How does a binder grip a surface where acidic side chains lie among oily ones? Covering a hydrocarbon patch is generally favorable, but taking water away from a carboxylate or a backbone amide is costly unless another partner replaces it. A nanobody meets this problem on an acetyltransferase from Asaia.

Target sequence: MQDALRIARISTEDCLPLRREVLWPALTEDECRVPQDPEATHLGAFVGETLVGCLSLCPIGPGLYQLRKFAVTGRCQGKGIGTQLMREAIDTCRVLGVTRLELDARSTARGFYEKFAMQPMGDLFFKGPIEHQRMALVL

Starting nanobody: QVQLVESGGGLVQAEGSLRLSCLVSGDTSGIYGAGWYRQAPGKQREFVARIWSSGITFYADSVRGRFTISKDNSKKTLYLQMGSLQPEDTAVYYCRLGQFTAYWGQGTQVTVSS

Predicted complex (target, then binder):
Amino acid sequence: MQDALRIARISTEDCLPLRREVLWPALTEDECRVPQDPEATHLGAFVGETLVGCLSLCPIGPGLYQLRKFAVTGRCQGKGIGTQLMREAIDTCRVLGVTRLELDARSTARGFYEKFAMQPMGDLFFKGPIEHQRMALVL
Amino acid sequence: QVQLVESGGGLVQAEGSLRLSCLVSGDTSGIYGAGWYRQAPGKQREFVARIWSSGITFYADSVRGRFTISKDNSKKTLYLQMGSLQPEDTAVYYCRLGQFTAYWGQGTQVTVSS
């Protein structure tokens, strides 16, 4: 029996265990907070009672938001959870009156974001050893 | 370094009520991803209820409408209000904090007599 996927707005605190597990396993949960959290809208994906994915929509200017801290637990990757979170993120931005959504994609993930009509912009750059490309969607 | 202490269990007649408490102490910034599980004699531990910091709650079907999970962040306490208790609710009830690395309490016995 497979539990239904539910996506809902969650709090900063709800994000922390998943950020630790997926993004920053060497940090404590409290250390996974970021300065943008108080103004961000966080979305979470639940399978049953378990939070299996999250992301944060951060205002960075008039009508301009950045998607950050996109994480899906490894055991749930490849099951469409990231796709559903991304769809809900775009819908949430429309409700909030956002006109432009940006993110910094790992170069290996560009294809995933292009499925949502996100377009690359600007030059490639590095965050540590990992190459990134800014992606944008006009809403 | 995180400790969970359950209280509020006991013997109660069918159709009665109990309120369980779970005091969280130690190196944690709050109560999130918290819940209750129970284990009847000879059975596997089963999910009862969970509450997230956002207020989102989940209940096992067997307790929906009868049990209410809640929390008080200022007291670092998780609660389970149990109503309309039946003999099949007899179990050791455990408080749980966390999702991937879970902390468990030692449990509190709830016995429902017919």
């Amino acid at each position: 029996m497979q539990d239904a996927l539910r996506i809902a707005r969650i709090s900063t605190e709800d994000c922390l265990p998943l950020r630790r597990e997926v993004l920053w396993p060497a940090l404590t949960e409290d250390e996974c907070r970021v300065p943008q959290d108080p103004e961000a809208t966080h979305l979470g994906a639940f399978v049953g009672e378990t939070l299996v994915g999250c992301l944060s929509l951060c205002p960075i200017g008039p009508g301009l938001y950045q998607l950050r801290k996109f994480a899906v637990t490894g055991r749930c990757q490849g099951k469409g959870i990231g796709t559903q979170l991304m769809r809900e993120a775009i819908d949430t931005c429309r409700v909030l009156g956002v006109t432009r959504l940006e993110l910094d994609a790992r170069s290996t993930a560009r294809g995933f974001y292009e499925k949502f009509a996100m377009q690359p912009m600007g030059d490639l750059f590095f965050k540590g050893p990992i190459e990134h490309q800014r992606m944008a969607l006009v809403l | 370094q995180v400790q969970l202490v359950e209280s509020g269990g006991g013997l109660v007649q069918a159709e009665g009520s109990l309120r369980l408490s779970c005091l969280v102490s130690g190196d944690t910034s709050g109560i999130y991803g918290a819940g209750w599980y129970r284990q009847a004699p000879g059975k596997q531990r089963e999910f009862v209820a969970r509450i997230w910091s956002s207020g989102i709650t989940f209940y096992a079907d067997s307790v929906r409408g009868r049990f209410t999970i809640s929390k008080d962040n200022s007291k670092k306490t998780l609660y389970l209000q149990m109503g309309s208790l039946q003999p099949e609710d007899t179990a050791v009830y455990y408080c749980r904090l966390g999702q991937f690395t879970a902390y468990w309490g030692q449990g509190t016995q709830v016995t429902v007599s017919s």

All structures and effects on binding here come from computation, and none is measured. Residues are numbered sequentially along each chain, without an antibody numbering scheme.

The site includes the target's helical residues D14, P17, L18 and E21, strand residues F46 and L51, and loop residues I10 and E49. The binder meets it with all three CDR loops and some framework. Each design is built on the best one so far, called the parent.

## Position 53

Problem: How would S to G at position 53 change the interaction with the target?

Solution: It is predicted to strengthen it, and this design becomes the parent. In CDR2, S53 hydrogen bonds to the target's S11 and, through its backbone, to the target's D14. Glycine gives up the S11 bond and keeps the backbone bond. The contacts do not explain the gain, but the hydroxyl appears dispensable.

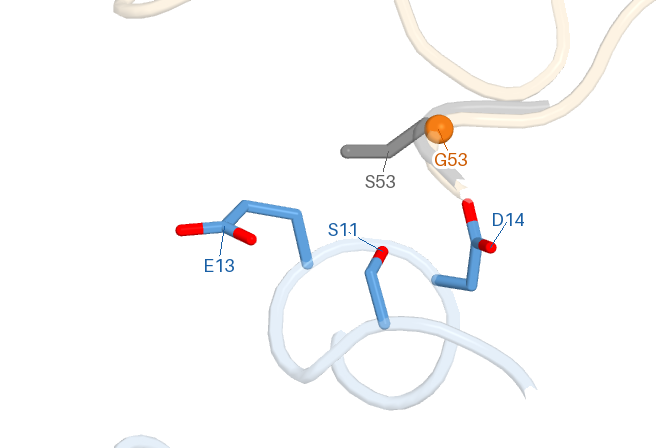
S to G at position 53 beside the target's S11, E13 and D14, with the old side chain gray, the new one orange and target residues blue. Throughout, dashed lines are the polar contacts of just the one model drawn; the discussion ignores those that don't recur across predictions.

## Positions 54 and 99

Problem: Is S to W at position 54, together with Q to I at position 99, positive, negative or null for affinity?

Solution: Strongly negative, by prediction, so the parent stays. S54 in CDR2 rests against the target's I10 and hydrogen bonds to D14, while Q99 in CDR3 bonds to the backbone of the target's L51. The variant has no reliable placement on the target. Tryptophan may be too bulky, and isoleucine's side chain cannot hydrogen bond, but either substitution could be responsible.

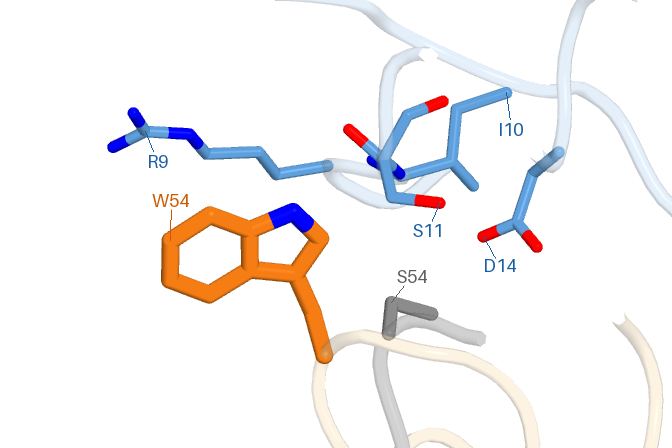
S to W at position 54, with the target's R9, I10, S11 and D14.

## Position 52

Problem: Imagine a binder that differs from the parent only by W to Y at position 52. How would its affinity compare?

Solution: Its predicted affinity is higher, and Y52 is carried forward. W52 in CDR2 lies against the target's D14, F46, T50 and L51 and hydrogen bonds to the backbone of E49. Tyrosine keeps all of this except the T50 contact and adds a bond to the L51 backbone. Its ring probably covers the oily patch while its hydroxyl satisfies the backbone groups alongside.

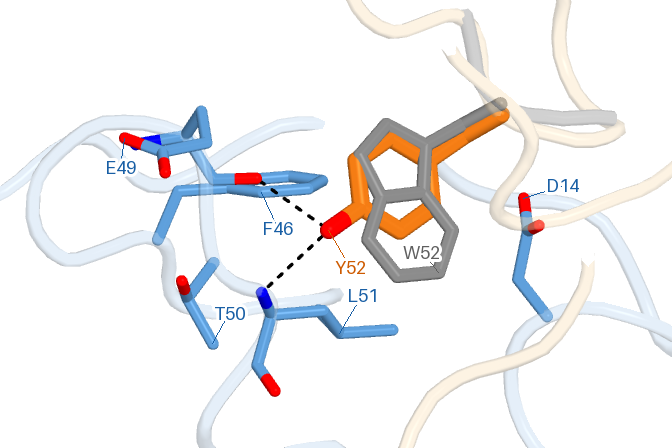
W to Y at position 52, with the target's D14, F46, E49, T50 and L51.

## Position 58

Problem: Is F to Y at position 58 a help, a hindrance or neither for binding?

Solution: A major hindrance in the prediction, and F58 is retained. This CDR2 ring sits against the target's F46, G48 and E49. With tyrosine, no dependable complex emerges. The only addition is a hydroxyl, which may lack room or a bonding partner here.

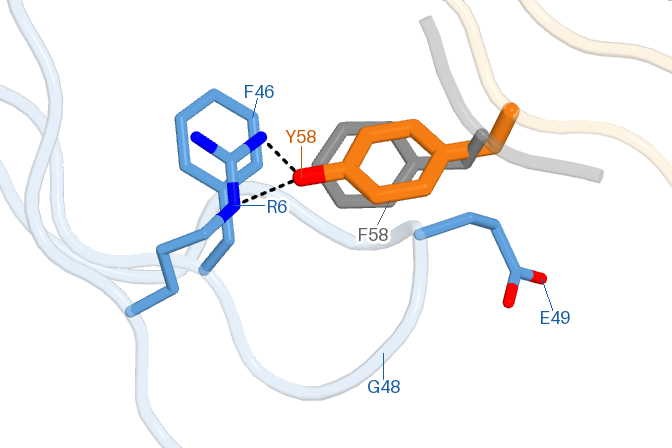
F to Y at position 58, with the target's R6, F46, G48 and E49.

## Position 54

Problem: What would S to G at position 54 do to the interaction?

Solution: It is expected to weaken it, so serine stays. Glycine keeps the backbone hydrogen bond to the target's D14 but loses the packing against I10. The binder's Q99 gains contact with the target's P17, apparently too little to compensate. A small side chain seems to fill useful space at position 54.

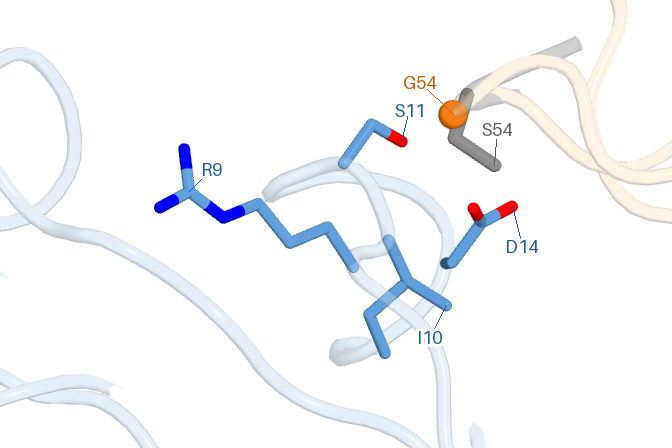
S to G at position 54, with the target's R9, I10, S11 and D14.

## Position 33

Problem: Does G to P at position 33 rate as positive, negative or null for affinity?

Solution: Positive, according to the prediction, and P33 joins the parent. G33 in CDR1 only grazes the target's D14, and proline makes no persistent contact. Elsewhere, the binder's R50 gains a hydrogen bond to the target's E49 backbone, and the binder's S54 backbone gains one to the target's S11. The binder's Y32 loses its packing on the target's P17 and its bond to E29. Proline restricts the backbone, so it may act indirectly by changing how the loops settle.

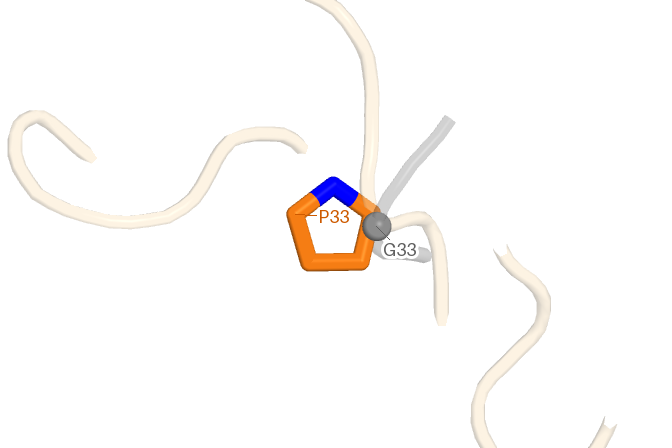
G to P at position 33, with no target residue near enough to be drawn.

## Position 50

Problem: Suppose the only difference from the parent is R to L at position 50. How would affinity compare?

Solution: It is predicted to be far lower, and R50 is kept. This CDR2 arginine hydrogen bonds to the backbone of the target's E49, and the leucine variant finds no convincing way to dock. Leucine is shorter, uncharged and has no side-chain donor, so it plausibly suits this acidic loop poorly.

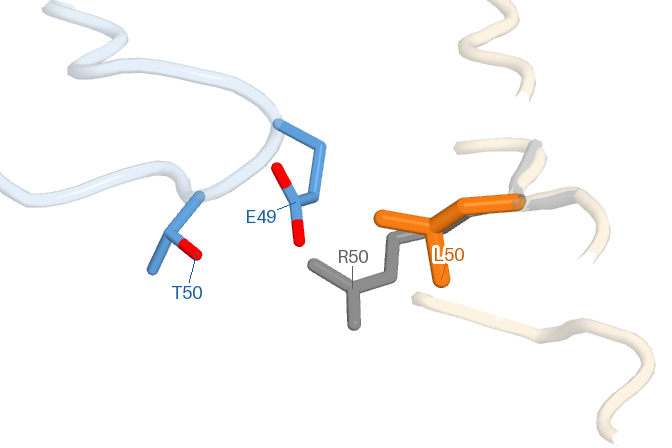
R to L at position 50, laid onto the parent's pose, with the target's E49 and T50.

## Positions 29 and 58

Problem: What is the verdict on S to E at position 29 with F to H at position 58: help, hindrance or neither?

Solution: A severe predicted hindrance, and neither is adopted. S29 in CDR1 touches the target's D30, and F58 covers the target's F46, G48 and E49. The variant's position on the target is uncertain. Glutamate could repel D30, and histidine offers a smaller, more polar ring to F46, but their effects cannot be separated.

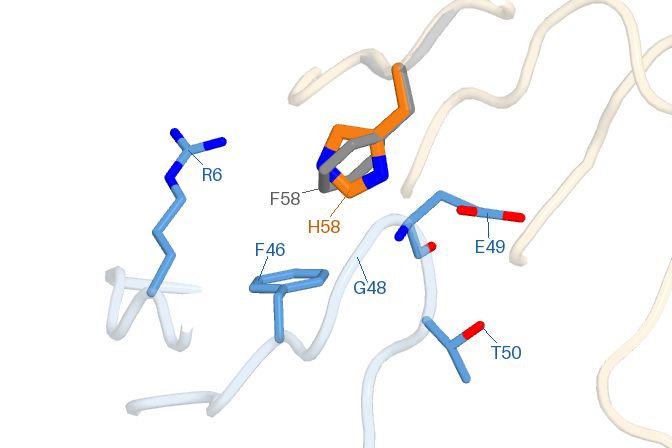
F to H at position 58, laid onto the parent's pose, with the target's R6, F46, G48, E49 and T50.

## Positions 30 and 53

Problem: How would G to V at position 30 and G to A at position 53 together change the interaction?

Solution: They are predicted to strengthen it, and both pass into the parent. G30 in CDR1 just brushes the target's E29, and valine has no lasting contact. A53 keeps the backbone bond to the target's D14 and adds packing against E13. A methyl group may supply contact without the need for a polar partner that serine has, though the gain belongs to the pair.

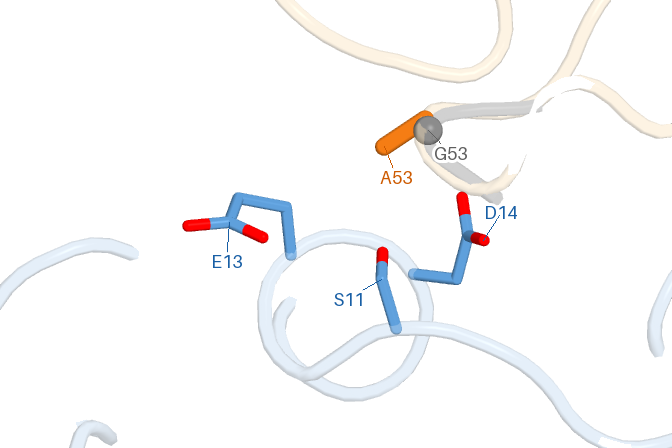
G to A at position 53, with the target's S11, E13 and D14.

## Position 56

Problem: Would I to R at position 56 be positive, negative or null for affinity?

Solution: The computed effect is strongly negative, so I56 remains. This CDR2 isoleucine leans on the target's F46, and with arginine no trustworthy arrangement is found. A long, charged side chain is probably a poor replacement for compact hydrocarbon here, even on a site with many acids.

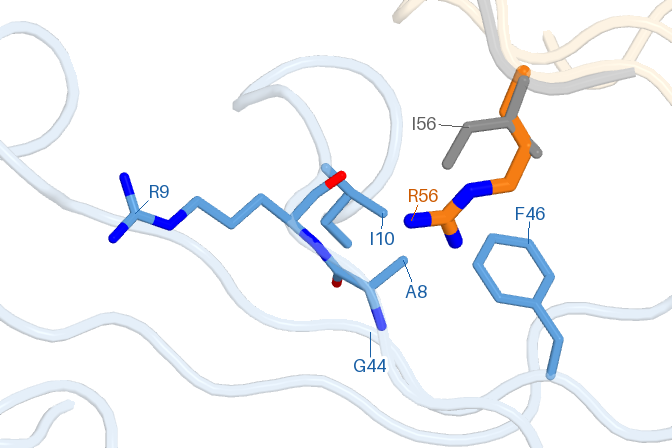
I to R at position 56, laid onto the parent's pose, with the target's A8, R9, I10, G44 and F46.

## Positions 52 and 100

Problem: Picture the parent with Y to L at position 52 and F to R at position 100. How would its affinity compare?

Solution: Its expected affinity is much lower, and the parent stands. Y52 provides packing and bonds to the target's E49 and L51 backbones, while F100 in CDR3 nestles against the target's P17, L18, E21 and T73. The variant has no well-defined binding position. Both aromatic rings go at once, so the loss cannot be assigned to one.

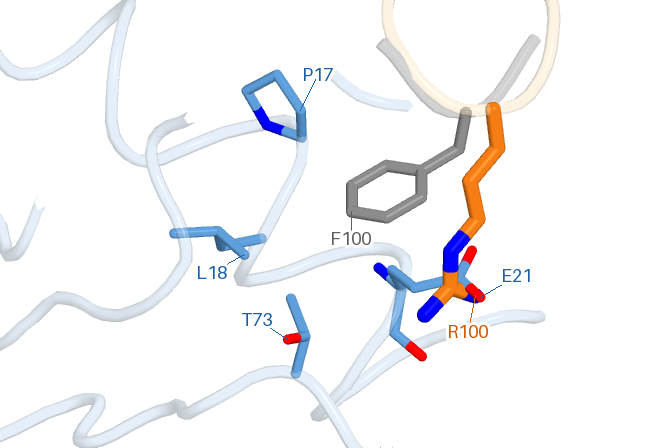
F to R at position 100, laid onto the parent's pose, with the target's P17, L18, E21 and T73.

## Position 52

Problem: Does Y to F at position 52 help binding, hinder it or do neither?

Solution: It is predicted to hinder it, and tyrosine stays. Phenylalanine still contacts the target's D14, F46 and L51, but the hydrogen bonds to the E49 and L51 backbones disappear. The binder's R50 also loses a bond to the target's T50. Because only the hydroxyl is removed, this supports the idea that its bonds contribute beyond the ring's packing.

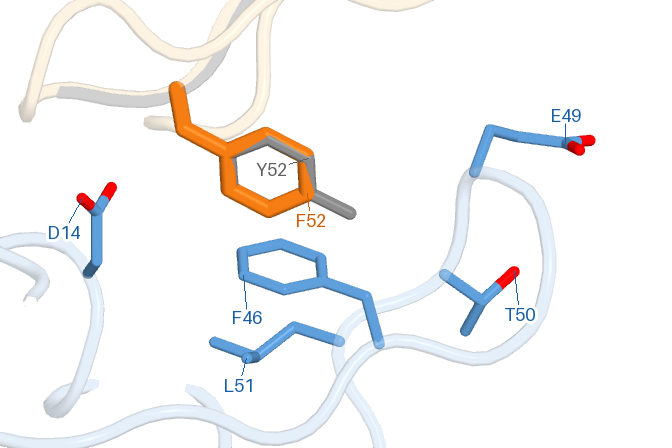
Y to F at position 52, with the target's D14, F46, E49, T50 and L51.

## Positions 58 and 100

Problem: What would F to M at position 58 with F to W at position 100 do to the interaction?

Solution: In the model they weaken it greatly, and both phenylalanines are kept. M58 still touches the target's F46 and E49 but loses G48. W100 retains contact with the target's P17 and E21 and gains a bond to the P17 backbone, yet loses L18 and T73. Both replacements are hydrophobic, so shape may matter as well, although the share of each is unknown.

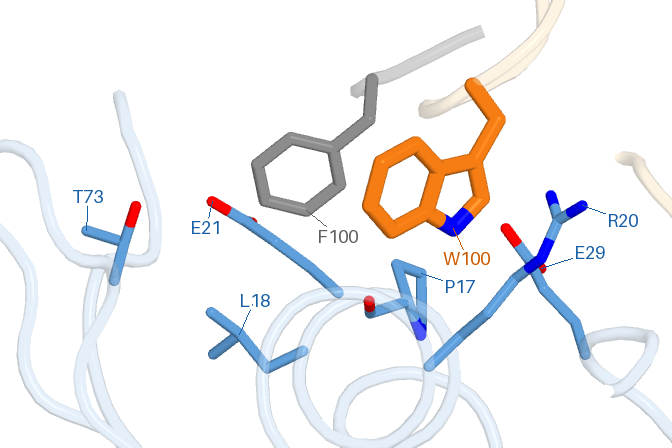
F to W at position 100, with the target's P17, L18, R20, E21, E29 and T73.

## Positions 54 and 100

Problem: Are S to N at position 54 and F to N at position 100 jointly positive, negative or null for affinity?

Solution: Sharply negative, as computed, and the parent is unchanged. N54 keeps the packing on the target's I10 and the backbone bond to D14, but trades the side-chain bond to D14 for one to the R9 backbone. N100 replaces the ring's packing with bonds to the target's E21 and P17 backbone. The binder's I56 gains contact with the target's R6, while the binder's R50 stops packing against E49. New hydrogen bonds may not repay the lost hydrophobic cover, but neither substitution is isolated.

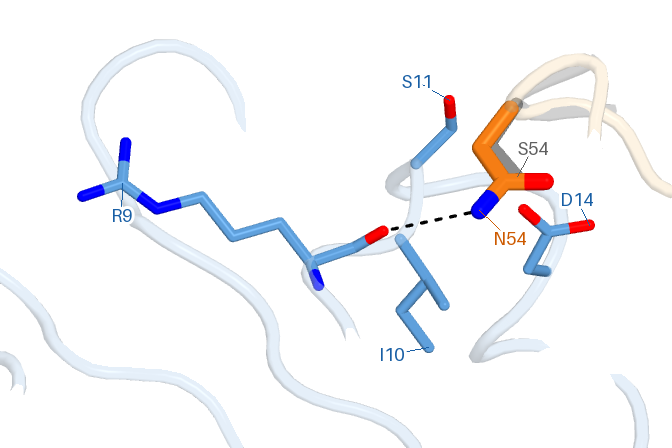
S to N at position 54, with the target's R9, I10, S11 and D14.

## Position 52

Problem: Consider a binder differing from the parent only by Y to H at position 52. How would its affinity compare?

Solution: It is modelled as far lower, so Y52 is retained. Histidine keeps the contact with the target's F46 and the bond to the E49 backbone. It loses the packing on D14 and L51, along with the L51 backbone bond. The smaller ring probably cannot span the patch that tyrosine covers.

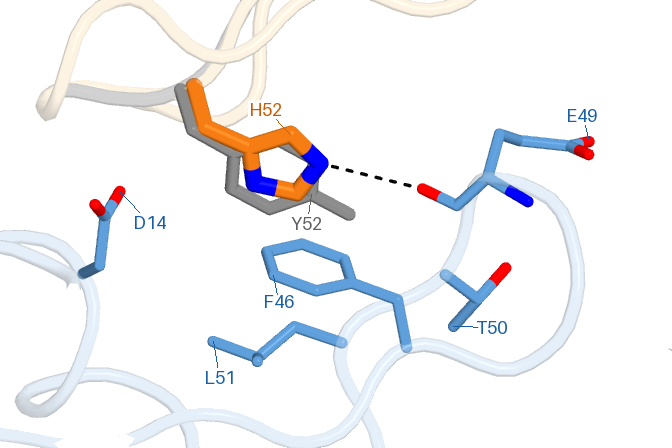
Y to H at position 52, with the target's D14, F46, E49, T50 and L51.

## Positions 32 and 58

Problem: Is Y to F at position 32, combined with F to R at position 58, a help, a hindrance or neither?

Solution: A large predicted hindrance, and neither is carried forward. Y32 in CDR1 only skims the target's D14 and P17, whereas F58 lies against the target's F46, G48 and E49. No credible complex is obtained for the variant. Position 58 is the likelier cause, given its result with tyrosine, but a role for position 32 is not excluded.

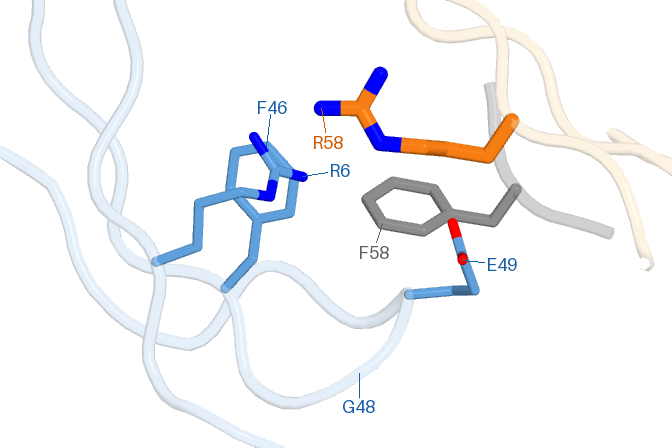
F to R at position 58, with the target's R6, F46, G48 and E49.

## What the target wants

The best design carries G to V at position 30, G to P at position 33, W to Y at position 52 and S to A at position 53, the last by way of glycine. It is predicted to bind far better than the starting nanobody, and its interface is modelled with confidence.

Final nanobody: QVQLVESGGGLVQAEGSLRLSCLVSGDTSVIYPAGWYRQAPGKQREFVARIYASGITFYADSVRGRFTISKDNSKKTLYLQMGSLQPEDTAVYYCRLGQFTAYWGQGTQVTVSS

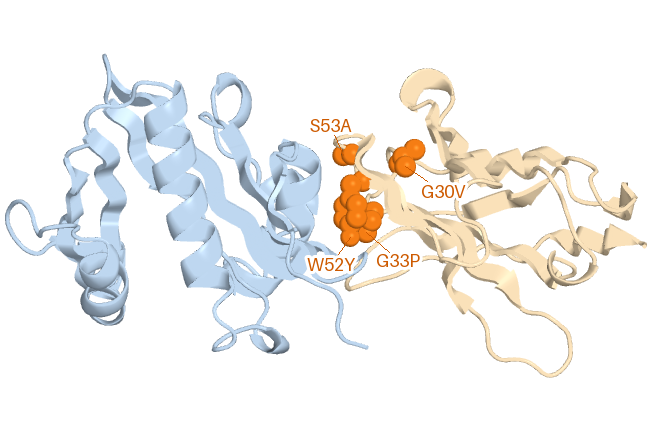
The whole final complex, with the target pale blue, the binder pale orange and the side chains that differ from the start as orange spheres.

The predictions favor an interface centered on CDR2, where the binder's Y52, I56 and F58 gather around the target's F46. Position 52 does best with a ring whose hydroxyl reaches the target's E49 and L51 backbones, position 56 with compact hydrocarbon, and position 58 with plain phenylalanine. The binder's R50 supplies hydrogen bonds to the target's E49 and T50, while framework F47 rests against E49. Small residues, alanine at 53 and serine at 54, suit the binder's turn beside the target's D14.

In CDR3, the favored design keeps Q99 bonded to the target's L51 backbone and F100 against P17, L18, E21 and T73, though these positions are only ever changed alongside others. In CDR1, proline at 33 is favored without steady contact, and valine at 30 is supported only together with A53.

The predictions argue against shrinking the ring or removing the hydroxyl at 52, adding a hydroxyl at 58, putting leucine at 50 or arginine at 56, and stripping the side chain from 54. For all its acids, this site appears to favor closely fitted hydrophobic groups, with polar groups placed where the target offers a partner.